Antibody side chains at the surface of a DUF3263 protein

The target is a small DUF3263 domain-containing protein, and the site of interest is a patch of short helical segments and a connecting loop. The binder is an antibody Fv, made of a heavy and a light variable domain.

Target sequence: MTDGGQAGDTGDTGGAAADATPGPLTPAEAAVLAYEGHSWPGPGAKERAIREALGLTPVSYYQLLNALMDDPRALAHAPGTVNRLRRIRAAQRARR

Starting design: VH: QITLKESGPTLVKPTQTLTLTCTVSGFSLTKYAVHWIRQPPGKALEWLGVINVLDMKVYNAAFMSRLTITKDNSKNQVVLTMNNMDPVDTATYYCARLGPGGYGFGYWGQGTLVTVSS VL: DIQMTQSPSSLSASVGDRVTITCKASQDIGSELAWYQQKPGKAPKLLIYDASTRATGVPDRFSGSGYGTDFTFTISSLQPEDIATYFCQQEGDTDATFGQGTKLEIK

Computed backbone of the complex, before any changes:
């Protein structure tokens, strides 16, 4: 399968699925997912941006991210990002 | 020359709403988060909250029911609003930004003393 | 919330003395601790971040050390201009918390 969301998997069925749309993310949750979708020159640059631009500590950031990875609202909001992160986590767990 | 400056009323009556404006210069609100921190006379600093470049807000749980932080990037302004003021809210209010590298509050406004009394 | 307990609450010392102030975090914060100097009527000034890194322009006599929960701030040779209150601050959580401060006076 491709990285990220599946085009055919957008087979969100019409009317019935629309009635069960997951609720919106909080601004904090949306910001974390936006930052995960961003391309970083390295982990140091990402950590500085998390602190300086988002005003979060890395601990707080990754706690939110970890919770979001299993949240249907996050998958609905940023399917490519969430699917990529789930794949990375699965690969890391398989190496154990 | 990075600067932050707090402005607003210095005297507020109990139950009124406080509105303070932090005007920043030397950096963009599209690139750096701004924090609000207060200090009651003779007491420890208390972190109030932060607004970031994506308009995300994080508030100290002790204040979040009464606290709103907003901003206007084009005016270089961050606004603190705190409802239902009480004499225990008497403090010097600061806006602040993290220093280079993202560790510690390296840049502070001069602070403004807000007194809450009848 | 991570609580910071600072000791002592006040300290009197002579010019040239070595001064030590401690700060204890209620949980492991690694090296994520800052130290500030505050003079009456002024905003805090950042001296040390990441437990031991001096901020730009801060004299060598100021230093910090520690990891985990126990942190130390040292002035190696006290100067008259060092009269101030000194605070620690944990950087391990977005909801920052500050020590209650140590008031330093010159004998």

Binder residues carry the prefix H: or L: for their chain, and target residues have no prefix. Numbering is sequential along each chain and follows no antibody scheme. At the start, the binder straddles the helix bearing Glu47, Arg51, Glu52, Ala53 and Leu54, follows the loop through Thr57 to Ser60, and reaches another helix at Pro27, Ala28 and Ala31. All structures and binding effects here are computed by a model, and none is measured. Each mutant is compared with the parent sequence, the best design up to that point.

The swap H:p.Leu54Tyr, in CDR-H2, is predicted to strengthen binding. H:Leu54 rests against the target's Ala31 and Leu54, and the tyrosine keeps those partners while extending to Pro27 and Ala28. A broad aromatic ring probably covers this surface of mostly small, nonpolar side chains better than leucine can. The mutant becomes the parent sequence.

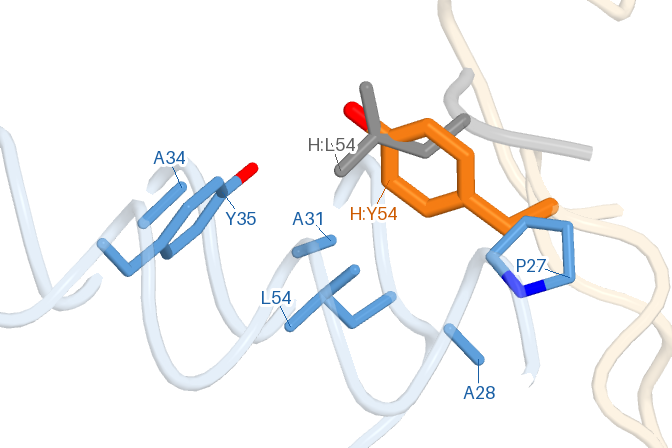
H:p.Leu54Tyr, with the old side chain in gray, the new one in orange, and target residues including Pro27, Ala28, Ala31 and Leu54 in blue. Throughout, dashed lines are the polar contacts of just the one model drawn; only those that persist from model to model count as bonds in the text.

At the same position, H:p.Tyr54Asn is predicted to weaken binding. The model cannot place this mutant reliably, so its contacts are unknown. A short, polar amide seems a poor substitute for a ring lying across nonpolar residues, and H:Tyr54 stays.

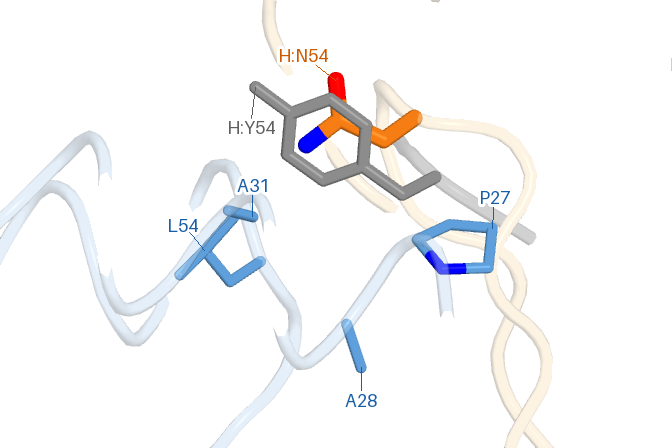
H:p.Tyr54Asn beside target Pro27, Ala28, Ala31 and Leu54.

In CDR-H1, H:p.Ala33Ile is predicted to weaken binding greatly. The backbone of H:Ala33 forms a hydrogen bond with the backbone of Glu52, which brings the main chains close together. The mutant has no dependable pose, but a reasonable inference is that branched isoleucine does not fit at such close range. Alanine is retained.

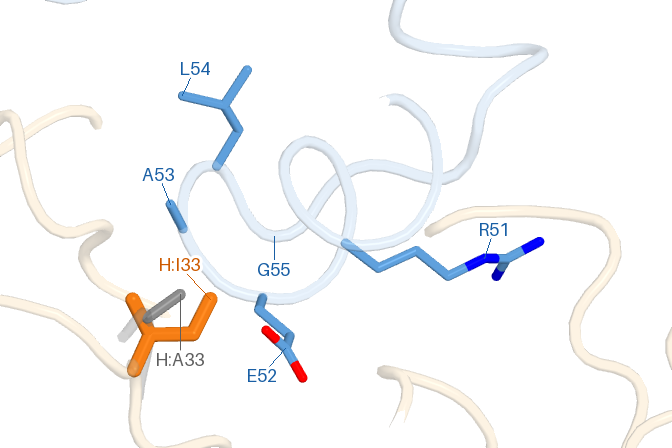
H:p.Ala33Ile with the target stretch from Arg51 to Gly55.

Predicted binding weakens with L:p.Thr94Lys, in CDR-L3. The threonine lies against Leu56 and makes hydrogen bonds to Ser60 and the backbone of Thr57, whereas lysine only grazes Thr57 and Ser60. Threonine holds a hydroxyl and a methyl close to its main chain, a compact pairing that long, flexible lysine apparently cannot imitate. The parent sequence stands.

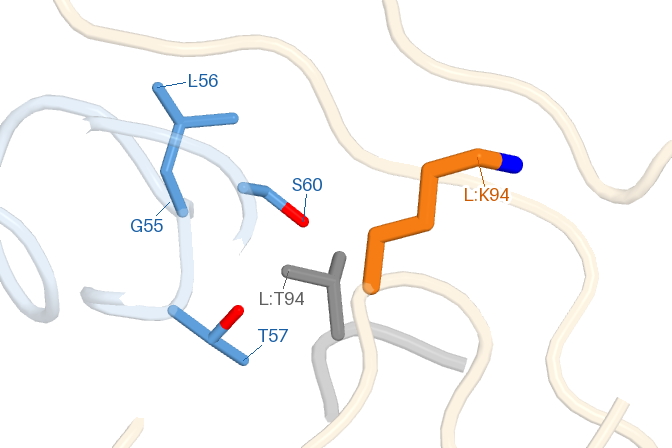
L:p.Thr94Lys near target Gly55, Leu56, Thr57 and Ser60.

The CDR-H2 mutant H:p.Val58Phe is predicted to weaken binding. Valine scarcely reaches Leu56, and phenylalanine does settle against it. However, H:Met56 loses its own contact with Leu56, and H:Tyr54 comes away from Pro27. The ring seems to gain its place at its neighbors' expense, which shows why a new contact must be weighed against changes around it. The swap is dropped.

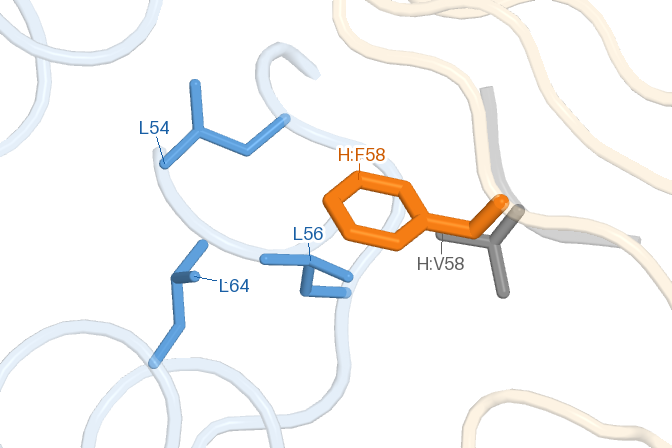
H:p.Val58Phe with target Leu54, Leu56 and Leu64.

With H:p.Ala33Phe, binding is predicted to weaken sharply. No trustworthy structure shows what becomes of the backbone bond to Glu52. Phenylalanine differs from isoleucine in shape, but both are much larger than alanine, so crowding is a plausible shared cause. H:Ala33 remains.

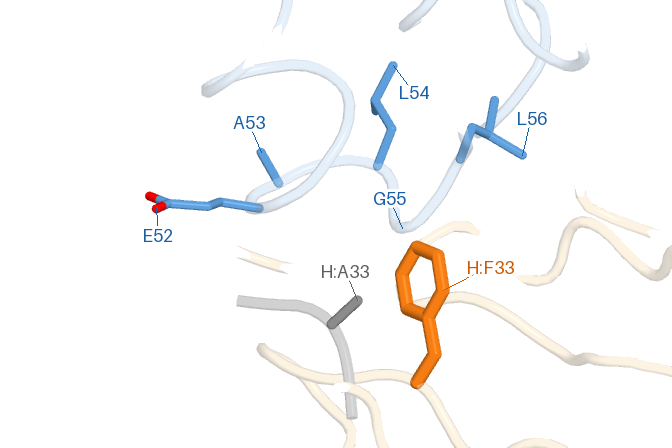
H:p.Ala33Phe with the target stretch from Glu52 to Leu56.

In CDR-H3, H:p.Leu98Glu is predicted to weaken binding severely. The leucine lies against Arg51, and the mutant's placement is uncertain. Although glutamate can pair with arginine, arginine also offers a hydrocarbon stem for nonpolar packing. The swap may sacrifice that packing while bringing a negative charge near Glu52. The parent sequence keeps leucine.

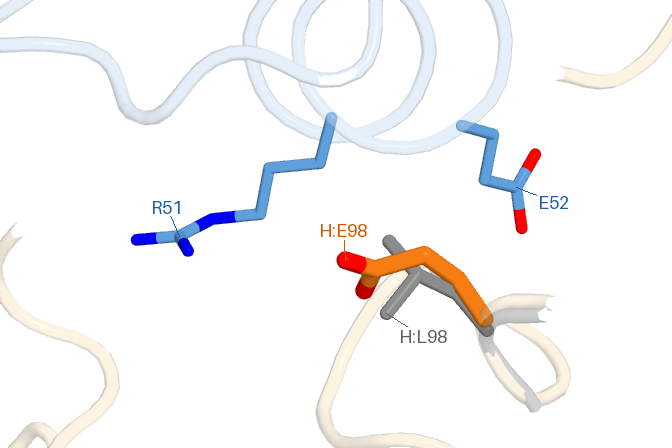
H:p.Leu98Glu, with the mutant laid onto the parent's pose, beside target Arg51 and Glu52.

The swap H:p.Val53Met, in CDR-H2, is predicted to weaken binding and is not kept. Both residues sit against Ala53 and make the same main-chain hydrogen bond with it, so the contacts do not explain the difference. Possibly the more flexible methionine costs more to hold still and gains nothing in return.

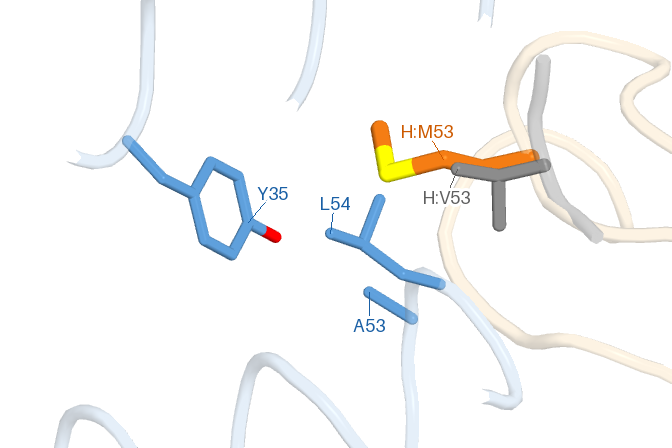
H:p.Val53Met near target Tyr35, Ala53 and Leu54.

A charge reversal in CDR-L1, L:p.Glu32Lys, is predicted to strengthen binding greatly. The glutamate forms a salt bridge with Arg51 but sits near the like charge of Glu47. Lysine inverts this arrangement, bridging to Glu47 while lying near positive Arg51. In addition, H:Tyr103 now packs against Glu47. Since each version has both attraction and repulsion, the contacts only partly explain so large a gain. Lysine may pair with better geometry and help position Glu47 against the tyrosine. This mutant becomes the parent sequence, carrying H:Tyr54 and L:Lys32.

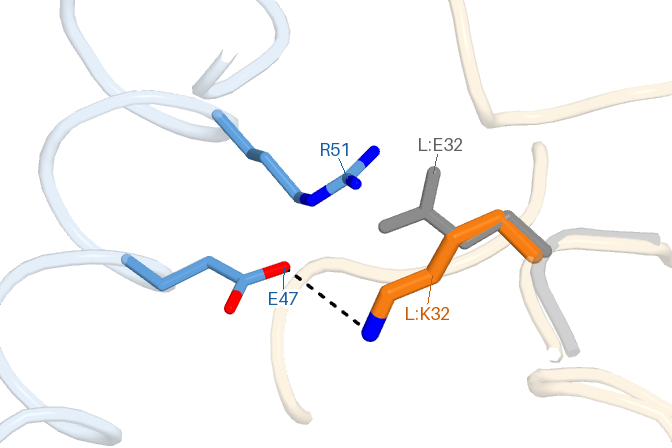
L:p.Glu32Lys with target Glu47 and Arg51.

Made again on this new parent sequence, H:p.Tyr54Asn is predicted to weaken binding by a wide margin. This time there is a pose to read: asparagine retains contact with Pro27 but gives up Ala28, Ala31 and the target's Leu54. That supports the inference that nonpolar coverage matters here, with tyrosine providing more than either leucine or asparagine. Tyrosine stays.

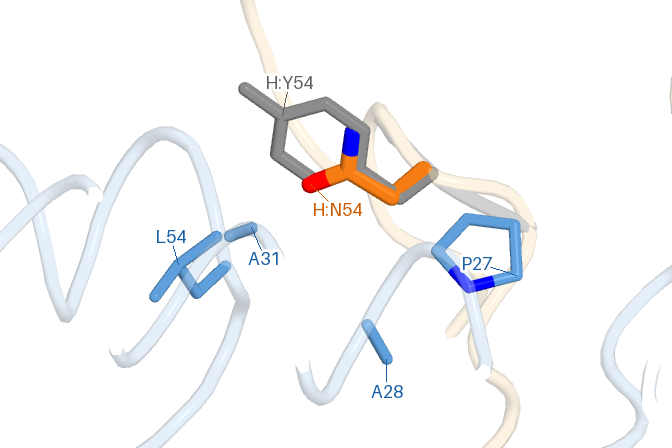
H:p.Tyr54Asn, with the parent laid onto the mutant's pose, near target Pro27, Ala28, Ala31 and Leu54.

Shortening a CDR-H3 side chain with H:p.Leu98Ala is predicted to weaken binding. Where leucine leans on Arg51, alanine has no stable contact with the target. The effects also spread: H:Tyr103 stops packing against Glu47, L:Lys32 loses its salt bridge, and the backbone of L:Glu91 loses a hydrogen bond to Arg51. A bond gained between the H:Gly101 backbone and Glu52 evidently does not compensate. Leucine, which is retained, may help organize this whole charged region.

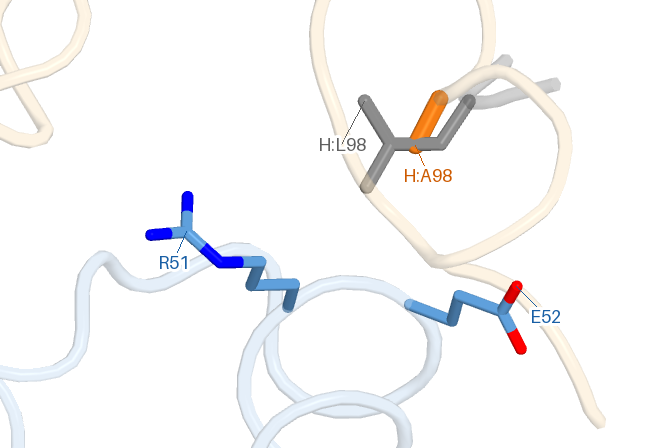
H:p.Leu98Ala beside target Arg51 and Glu52.

For H:p.Asn52Phe, in CDR-H2, the prediction is a large weakening of binding. The asparagine fits against the target's Leu54 and forms a hydrogen bond with its backbone. The mutant yields no reliable arrangement, but a phenyl side chain cannot supply that bond and may also be too bulky. The parent sequence is unchanged.

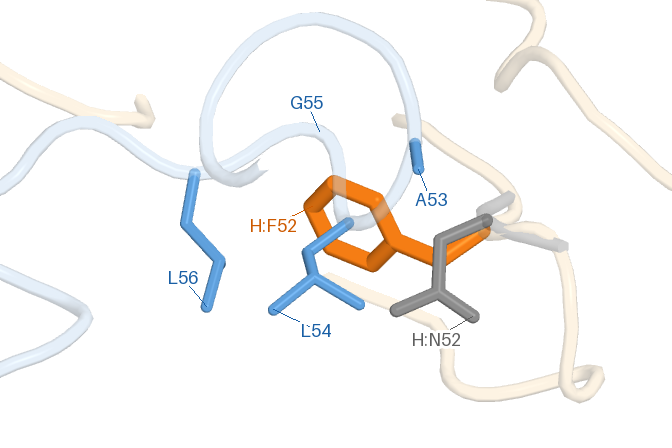
H:p.Asn52Phe, with the mutant laid onto the parent's pose, along target Ala53 to Leu56.

Further along that loop, H:p.Met56Phe is predicted to weaken binding. In the current parent, methionine touches both Ala28 and Leu56, while phenylalanine keeps only Ala28. Both side chains are hydrophobic, so shape is the likely issue: a flexible chain can bend between partners that a rigid ring fails to span. Methionine is kept.

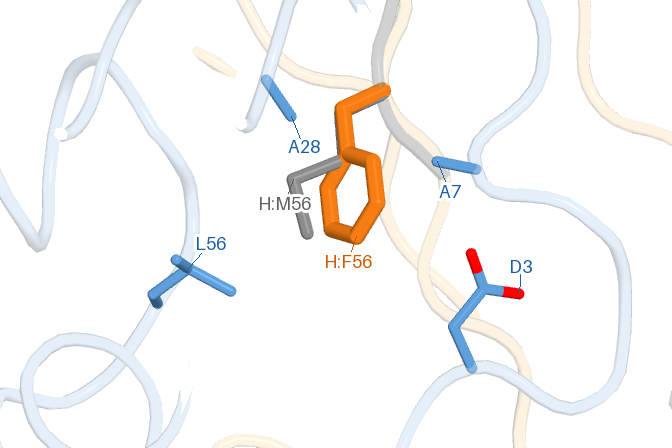
H:p.Met56Phe, with the parent laid onto the mutant's pose, and target residues including Ala28 and Leu56.

The mutant H:p.Leu98Gln is predicted to weaken binding and is set aside. Glutamine merely brushes Arg51 and Glu52, in place of leucine's packing against Arg51. Taken with glutamate and alanine, this suggests that the position needs both bulk and nonpolar character, even though its target neighbors are charged.

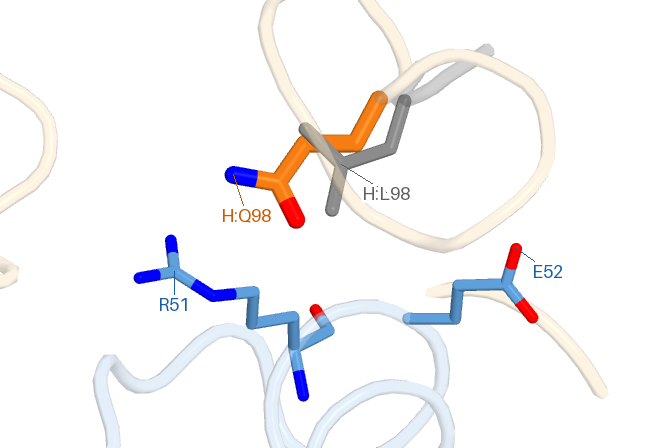
H:p.Leu98Gln next to target Arg51 and Glu52.

In CDR-L3, L:p.Gly92Tyr is predicted to strengthen binding. Glycine contributes a hydrogen bond from its backbone to Thr57. Tyrosine preserves that bond and adds packing against Val59, so the gain probably comes from covering more nonpolar surface while the loop keeps its hold. The swap joins the parent sequence.

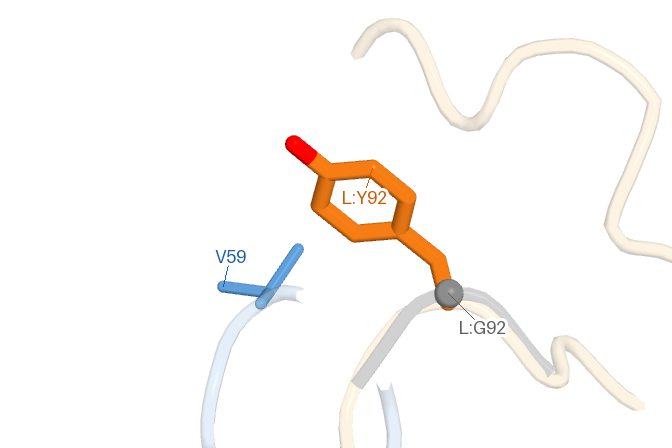
L:p.Gly92Tyr with target Val59.

Back in CDR-H1, H:p.Ala33Tyr is predicted to weaken binding drastically, and alanine stays. The model settles on no credible pose to compare with the parent's backbone pairing at Glu52. Isoleucine, phenylalanine and tyrosine all fare alike, consistent with a space too tight for a large side chain, with or without a hydroxyl.

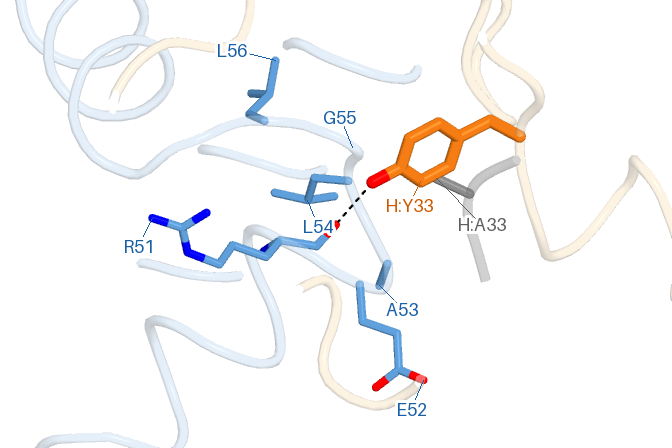
H:p.Ala33Tyr with the target stretch from Arg51 to Leu56.

The best design overall combines H:p.Leu54Tyr, L:p.Glu32Lys and L:p.Gly92Tyr. It is predicted to bind far more strongly than the starting design, and its interface is modelled with confidence.

Final design: VH: QITLKESGPTLVKPTQTLTLTCTVSGFSLTKYAVHWIRQPPGKALEWLGVINVYDMKVYNAAFMSRLTITKDNSKNQVVLTMNNMDPVDTATYYCARLGPGGYGFGYWGQGTLVTVSS VL: DIQMTQSPSSLSASVGDRVTITCKASQDIGSKLAWYQQKPGKAPKLLIYDASTRATGVPDRFSGSGYGTDFTFTISSLQPEDIATYFCQQEYDTDATFGQGTKLEIK

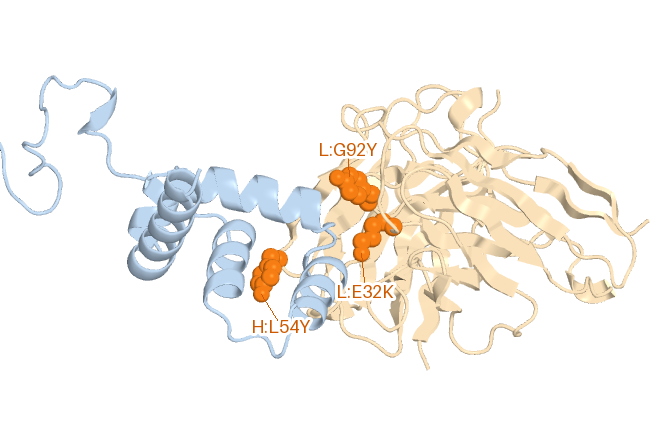
The final complex, with the target in pale blue, the binder in pale orange, and side chains that differ from the start as orange spheres.

At the center of this site, the predictions favor a close fit to the target's backbone from Glu52 to Leu54. That means a small residue at H:Ala33, a compact hydrogen-bonding side chain at H:Asn52, and valine over methionine at H:Val53. Along the target loop, they favor the short, partly polar L:Thr94 over lysine. Bulky replacements for H:Ala33 or H:Asn52 are among the clearest things to avoid.

Around Glu47 and Arg51, the predictions favor a positive charge at L:Lys32, with H:Tyr103 against both target residues and nonpolar H:Leu98 against Arg51. Making that leucine small, polar or acidic is disfavored.

Toward the edges, they favor aromatic rings on nonpolar patches: H:Tyr54 across Pro27, Ala28, Ala31 and Leu54, and L:Tyr92 on Val59. Near the target's Leu56, however, flexible H:Met56 and modest H:Val58 are both preferred to phenylalanine. In these mutants, an added ring is predicted to help where it extends the interface and leaves the existing contacts in place.